Interviewer: The target is a hemerythrin domain-containing protein from Pseudomonadota: MSQISQYMTQDHRACDERFASAEEAVSTQDWESAAVQFEGFQQAMERHLGMEEETLFPEFEQATGNTMGPTQMMRMEHEQMRDLIRQLAAALHAQDVDTYLGVSETLLIMMQQHNVKEEQILYPMTDQALGGTDVLDRMQQR

The starting binder is a nanobody: DVQLQESGGGLVQAGGSLRLSCAASGSISNFLMMGWWRQAPGKEREFVARIRRDGSTKLADSVKGRFTISIDSAENTLALQMNRLKPEDTAVYYCFARSKRMYWGQGTQVTVSS

Predicted complex (target, then binder):
């Protein structure tokens, strides 16, 4: 397993854990913890998406000459996930457990489908195209 | 730390039934939810069904009315009853469980012949 795939896949798991922690706090109506855990999830997701959108995807597109392929699809899915995260934030603010858990299930499904495509297809392609570059180091410094 | 093992897959003719089971190494009452995903050859993995700790269920539109998800607390297993199977139900079926982390089984093949 190359360094880009390994690092980014591990970051997916870290985001998954923060997502689950926020959902559990909401499900038990521990609103003080829910606010803290959701902020942690939101920050972890924005860091992850930022590494991809600001560094990984542009470098892959430049190295391969492909700007209309898999990275454009991933950017579109990122915006869909951000919309769901905004809906979670609104439900959290309203202390609306049912809406939060419903939107959370939709996001869970989308994240798992998205992450599988990256882990099984895109990240291996980035390992091939960007191996030996400083791309990983630059993402880690973000 | 949590291990999930699917069973009950196999070959069945269209219109037939199968019952999948998923055994967990820890108590299933500790999960927030459990469920099933599937992946057909050449397709993206798709959601099938889940059941929450409070017993509420959700099924994908493509399987509503044909599939039923349940928990057998005495056997510590998750089940998926699949009725009126169609060739498009052919896939590898994965059990999942969610707590602080997502856990996945190894998958069991379901093949529906016409």
């Amino acid at each position: 397993m190359s360094q880009i795939s390994q690092y980014m896949t591990q970051d997916h798991r870290a985001c998954d854990e923060r997502f689950a922690s926020a959902e559990e706090a909401v499900s038990t109506q521990d609103w003080e913890s829910a606010a803290v855990q959701f902020e942690g999830f939101q920050q972890a997701m924005e860091r992850h998406l930022g590494m991809e959108e600001e560094t990984l995807f542009p470098e892959f597109e430049q190295a391969t000459g492909n700007t209309m392929g898999p990275t454009q699809m991933m950017r579109m899915e990122h915006e869909q996930m951000r919309d769901l995260i905004r809906q979670l934030a609104a439900a959290l603010h309203a202390q609306d457990v049912d809406t939060y858990l419903g939107v959370s299930e939709t996001l869970l499904i989308m994240m798992q489908q998205h992450n599988v495509k990256e882990e099984q297809i895109l990240y291996p392609m980035t390992d091939q195209a960007l191996g030996g570059t400083d791309v990983l180091d630059r993402m880690q410094q973000r | 730390d949590v291990q999930l093992q699917e069973s009950g897959g196999g070959l069945v003719q269209a219109g037939g039934s199968l019952r999948l089971s998923c055994a967990a190494s820890g108590s299933i009452s500790n999960f927030l939810m459990m469920g099933w995903w599937r992946q057909a050859p050449g397709k993206e993995r798709e959601f099938v069904a889940r059941i929450r700790r409070d017993g509420s269920t959700k099924l994908a539109d493509s399987v509503k009315g044909r599939f039923t998800i349940s928990i057998d607390s005495a056997e510590n297993t998750l089940a998926l009853q699949m009725n009126r199977l169609k060739p498009e139900d052919t896939a590898v079926y994965y059990c999942f469980a969610r707590s602080k982390r997502m856990y996945w089984g190894q998958g069991t093949q379901v093949t529906v012949s016409s």

Where do they meet?

Designer: On the target's helices. Numbering each chain sequentially, the binder's CDR loops reach target Glu17, Glu23, Glu24 and Glu105, while its framework covers target Ile109, Gln112 and Gln113. All structures and binding outcomes here are computed, not measured.

Interviewer: The first trial is Arg52Asn, in CDR2, where the arginine forms a salt bridge with target Glu105. How does it fare against the start?

Designer: Far worse, by prediction. No reliable pose emerges, but a short, neutral asparagine probably cannot replace that charge pair.

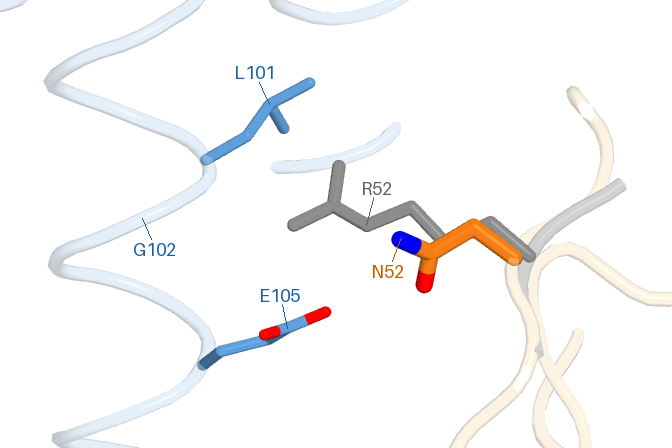
Arg52Asn overlaid on the earlier pose, with the old side chain gray, the new one orange, and target Leu101, Gly102 and Glu105 blue. Dashes in these pictures mark polar contacts in a single prediction; the text counts only contacts that most of the models share.

Interviewer: Binder Arg50 also pairs with target Glu105, and lies against it. Would Arg50Glu outcompete the running best?

Designer: No, it is predicted to lose badly. Its placement is uncertain, though two neighbouring carboxylates would likely repel.

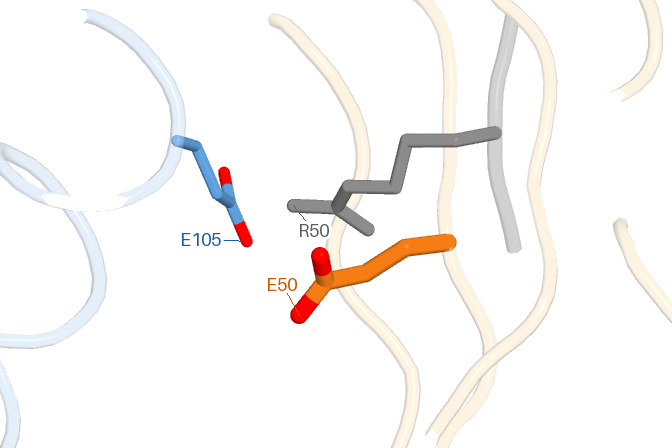
Arg50Glu beside target Glu105.

Interviewer: Met33Phe changes a CDR1 residue touching target Glu105. Does it strengthen or weaken binding?

Designer: It is predicted to weaken it. Without a dependable pose, I can only suggest that a rigid ring fits less easily than flexible methionine.

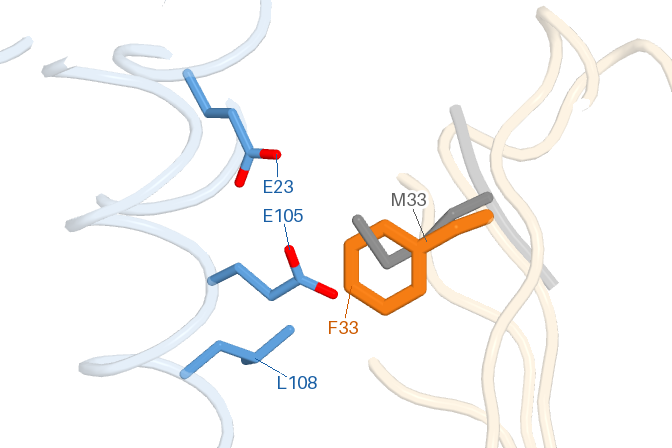
Met33Phe with target Glu23, Glu105 and Leu108.

Interviewer: In CDR3, Arg98 touches target Phe19, Ala20 and Leu108 and forms a salt bridge with Glu23. True or false: Arg98Trp strengthens binding.

Designer: True, predicted binding improves greatly, making this the running best. Tryptophan keeps that packing, adds target Asp16 and hydrogen-bonds to Glu23. Binder Gln39 and Glu44 gain hydrogen bonds to target Gln120 and Gln113 respectively, and binder Arg45 meets target Val116. This partly nonpolar patch may prefer an uncharged residue.

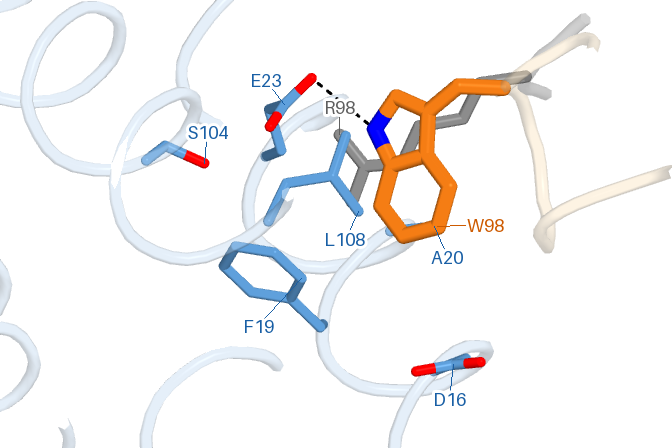
Arg98Trp among target Asp16, Phe19, Ala20, Glu23 and Leu108.

Interviewer: What is the expected outcome of Arg52Gly, at a binder position paired with target Glu105?

Designer: Likely much impaired. The pose is unresolved, but glycine has no side chain to offer the glutamate.

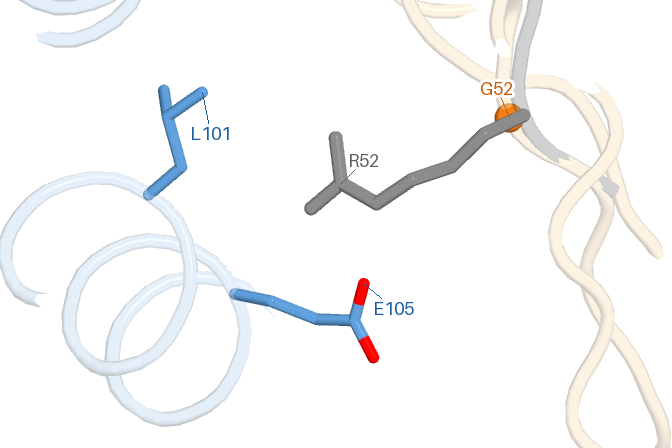
Arg52Gly overlaid on the earlier pose, near target Leu101 and Glu105.

Interviewer: CDR2's Lys58 forms another salt bridge with target Glu105. Does Lys58Glu make a better binder?

Designer: No, a far worse one, as modelled. The new glutamate hardly reaches Glu105, and binder Glu44 and Arg45 lose their recently gained contacts. Charge reversal probably turns attraction into repulsion.

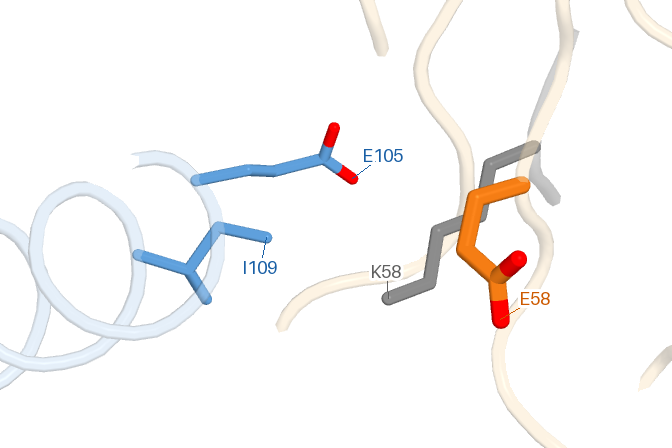
Lys58Glu with target Glu105 and Ile109.

Interviewer: How does Arg50His fare, replacing the binder arginine that both leans on and pairs with target Glu105?

Designer: Far worse, in the prediction. Histidine still touches Glu105 and hydrogen-bonds to it, but binder Met33 loses that glutamate, and binder Glu44 and Arg45 lose their hydrogen bonds to target Gln113. Binder Lys58 does gain contact with target Ile109. Mostly neutral histidine seems a poor substitute for a full charge.

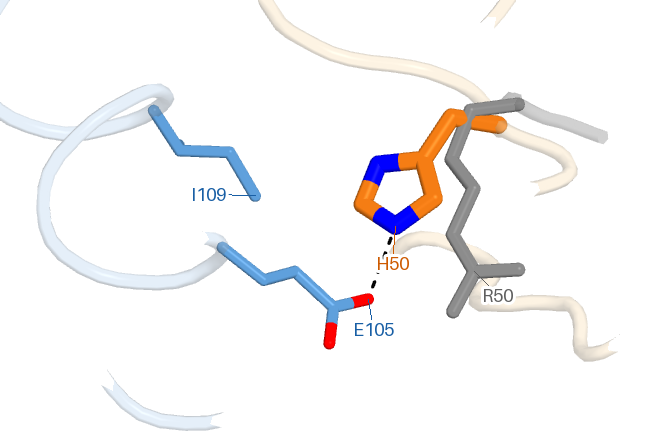
Arg50His with target Glu105 and Ile109.

Interviewer: CDR3's Ser99 only grazes target Ala20. Would Ser99Gly outcompete the running best?

Designer: Yes, it is predicted to, and it is carried forward with Arg98Trp. Glycine likewise grazes Ala20, while binder Glu44 and Arg45 lose their hydrogen bonds to target Gln113. The contacts don't explain the gain; perhaps glycine lets the loop bend more comfortably.

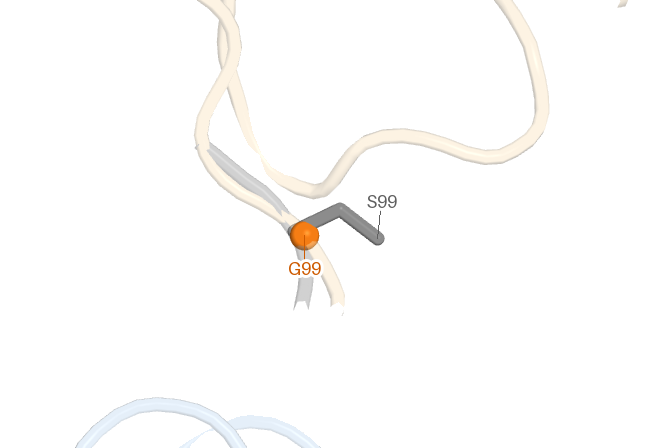
Ser99Gly, with no target residue close enough to draw.

Interviewer: On this background, binder Arg50 keeps its packing and salt bridge with target Glu105. Does Arg50His strengthen or weaken binding here?

Designer: It is predicted to weaken it sharply. Histidine again touches and hydrogen-bonds to Glu105. This time no other contacts change, which points more directly to the missing salt bridge.

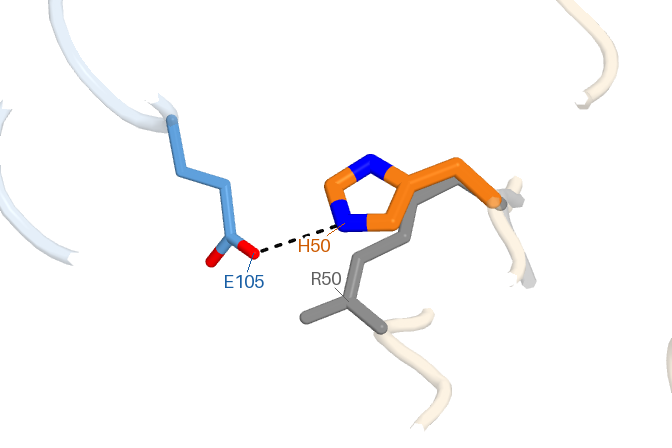
Arg50His beside target Glu105.

Interviewer: Binder Trp98 covers target Asp16, Phe19, Ala20 and Leu108 and hydrogen-bonds to Glu23. True or false: Trp98Ser strengthens binding.

Designer: True, computed binding improves, so serine replaces tryptophan in the running best. It only brushes target Ala20 and Glu23. However, binder Leu32 now meets target Ser27, binder Phe96 meets target Leu108, and binder Arg45 regains its backbone hydrogen bond to target Gln113. Packing is lost between binder Arg50 and target Glu105, and between binder Met102 and target Gln112. Both replacements at position 98 remove a charge, and the smaller may also let its neighbours settle closer.

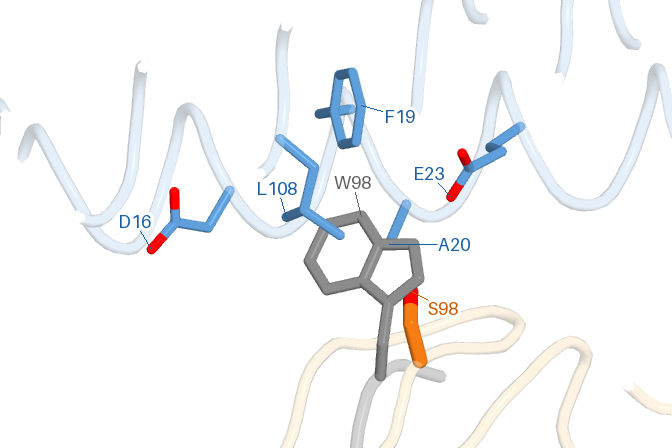
Trp98Ser among target Asp16, Phe19, Ala20, Glu23 and Leu108.

Interviewer: CDR3's Met102 now rests on target Asp16, Ala20 and Leu108. What do you expect from Met102Ser?

Designer: Binding is predicted to be severely impaired. There is no trustworthy pose, but serine is probably too small and polar to cover that surface.

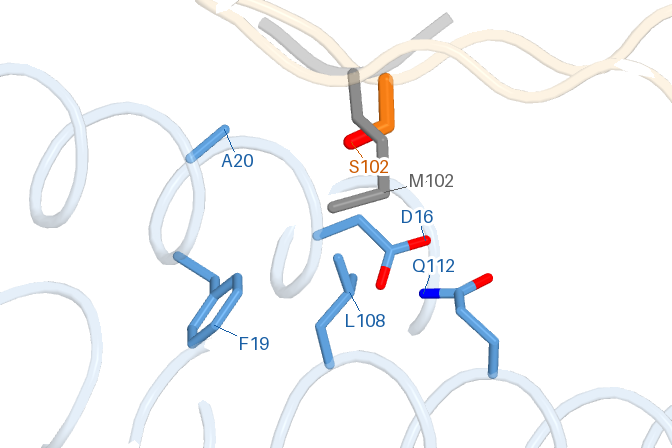
Met102Ser with target Asp16, Phe19, Ala20, Leu108 and Gln112.

Interviewer: CDR2's Arg53 forms a salt bridge with target Glu24 in the running best. Does Arg53Asp make a better binder?

Designer: No, the prediction is a much worse one. Aspartate makes no lasting contact, and binder Lys100 loses its backbone hydrogen bond to target Ser21. Binder Arg50 and Met102 gain packing against target Glu105 and Phe19 respectively, apparently too little to offset the lost charge pair.

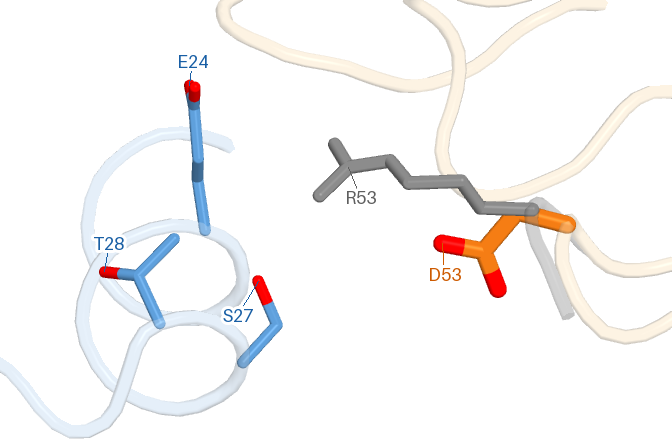
Arg53Asp near target Glu24, Ser27 and Thr28.

Interviewer: CDR1's Asn30 lightly touches target Glu24. How does Asn30Arg fare?

Designer: About equally, as computed, so it isn't kept. Arginine also just skims Glu24, suggesting that extra positive charge does little unless placed where it can pair.

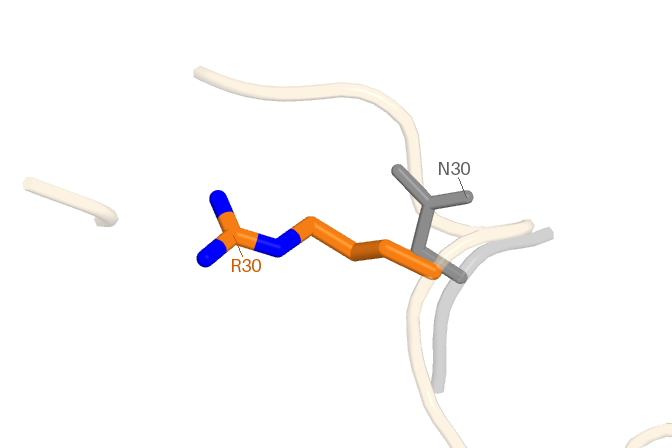
Asn30Arg, with no target residue near enough to show.

Interviewer: Would Arg53Val, replacing the binder's salt-bridge partner for target Glu24, outcompete the running best?

Designer: No, it is expected to lose heavily. Valine finds no stable contact, although binder Met102 gains target Phe19. Since neutral and acidic replacements both suffer, losing the bridge is a likelier cause than repulsion alone.

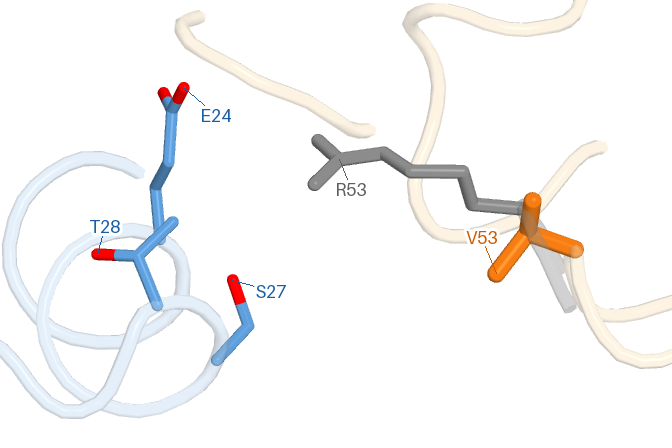
Arg53Val near target Glu24, Ser27 and Thr28.

Interviewer: Binder Arg52 now hydrogen-bonds to the backbone of target Leu101, besides pairing with Glu105. Does Arg52Thr strengthen or weaken binding?

Designer: It is predicted to weaken it greatly. The new contacts are uncertain, but threonine, like asparagine and glycine, lacks the reach and charge this position seems to need.

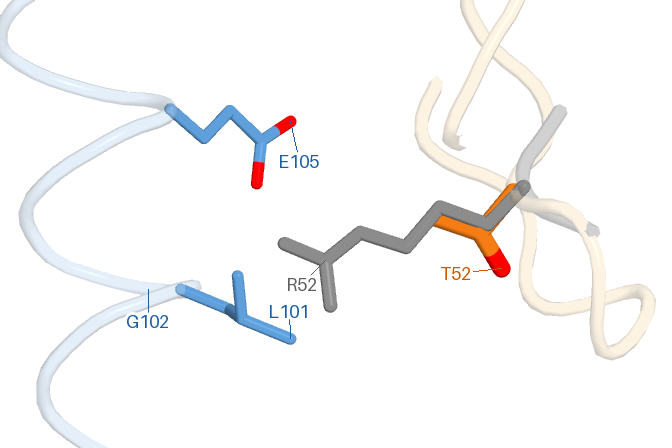
Arg52Thr with target Leu101, Gly102 and Glu105.

Interviewer: CDR3's Arg101 lies against target Glu17 in a salt bridge. True or false: Arg101Tyr strengthens binding.

Designer: False; predicted binding gets much weaker. No convincing pose results, and presumably a neutral ring cannot stand in for the charge.

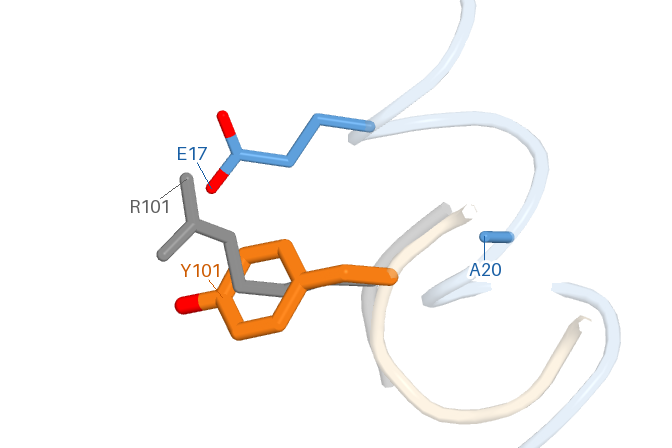
Arg101Tyr with target Glu17 and Ala20.

Interviewer: Which design is best overall?

Designer: The one carrying Arg98Ser/Ser99Gly, which has a confidently modelled interface and is predicted to bind far better than the start: DVQLQESGGGLVQAGGSLRLSCAASGSISNFLMMGWWRQAPGKEREFVARIRRDGSTKLADSVKGRFTISIDSAENTLALQMNRLKPEDTAVYYCFASGKRMYWGQGTQVTVSS

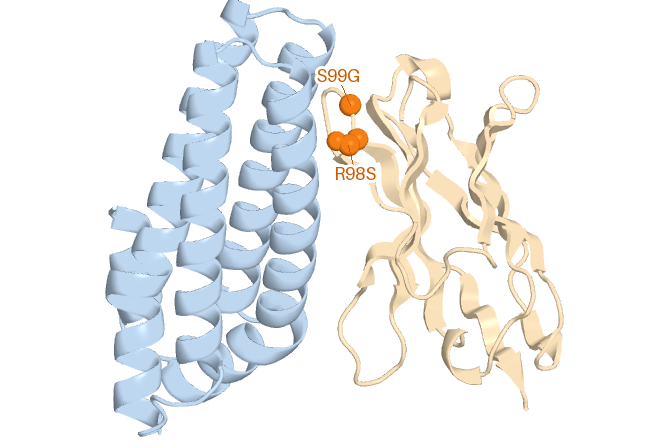
The final complex, with the target pale blue, the binder pale orange and the Arg98Ser/Ser99Gly positions as orange spheres.

Interviewer: What does this target want from a binder?

Designer: The predictions favor long, positive side chains placed at its glutamates: binder Arg50, Arg52 and Lys58 around target Glu105, binder Arg53 at target Glu24, and binder Arg101 at target Glu17. They also favor nonpolar cover, with binder Met33, Phe96 and Met102 on target Leu108, and framework Trp37 and Phe47 on target Ile109, although among those only the methionines are tested by mutation. In CDR3, small uncharged residues do best at positions 98 and 99, even though they touch little themselves.

The mutations to avoid are those that neutralize or reverse those paired charges, shrink binder Met102 to serine, or put phenylalanine at position 33. Still, a salt bridge alone doesn't make a residue worth keeping: binder Arg98 has one, and predicted binding improves with either replacement.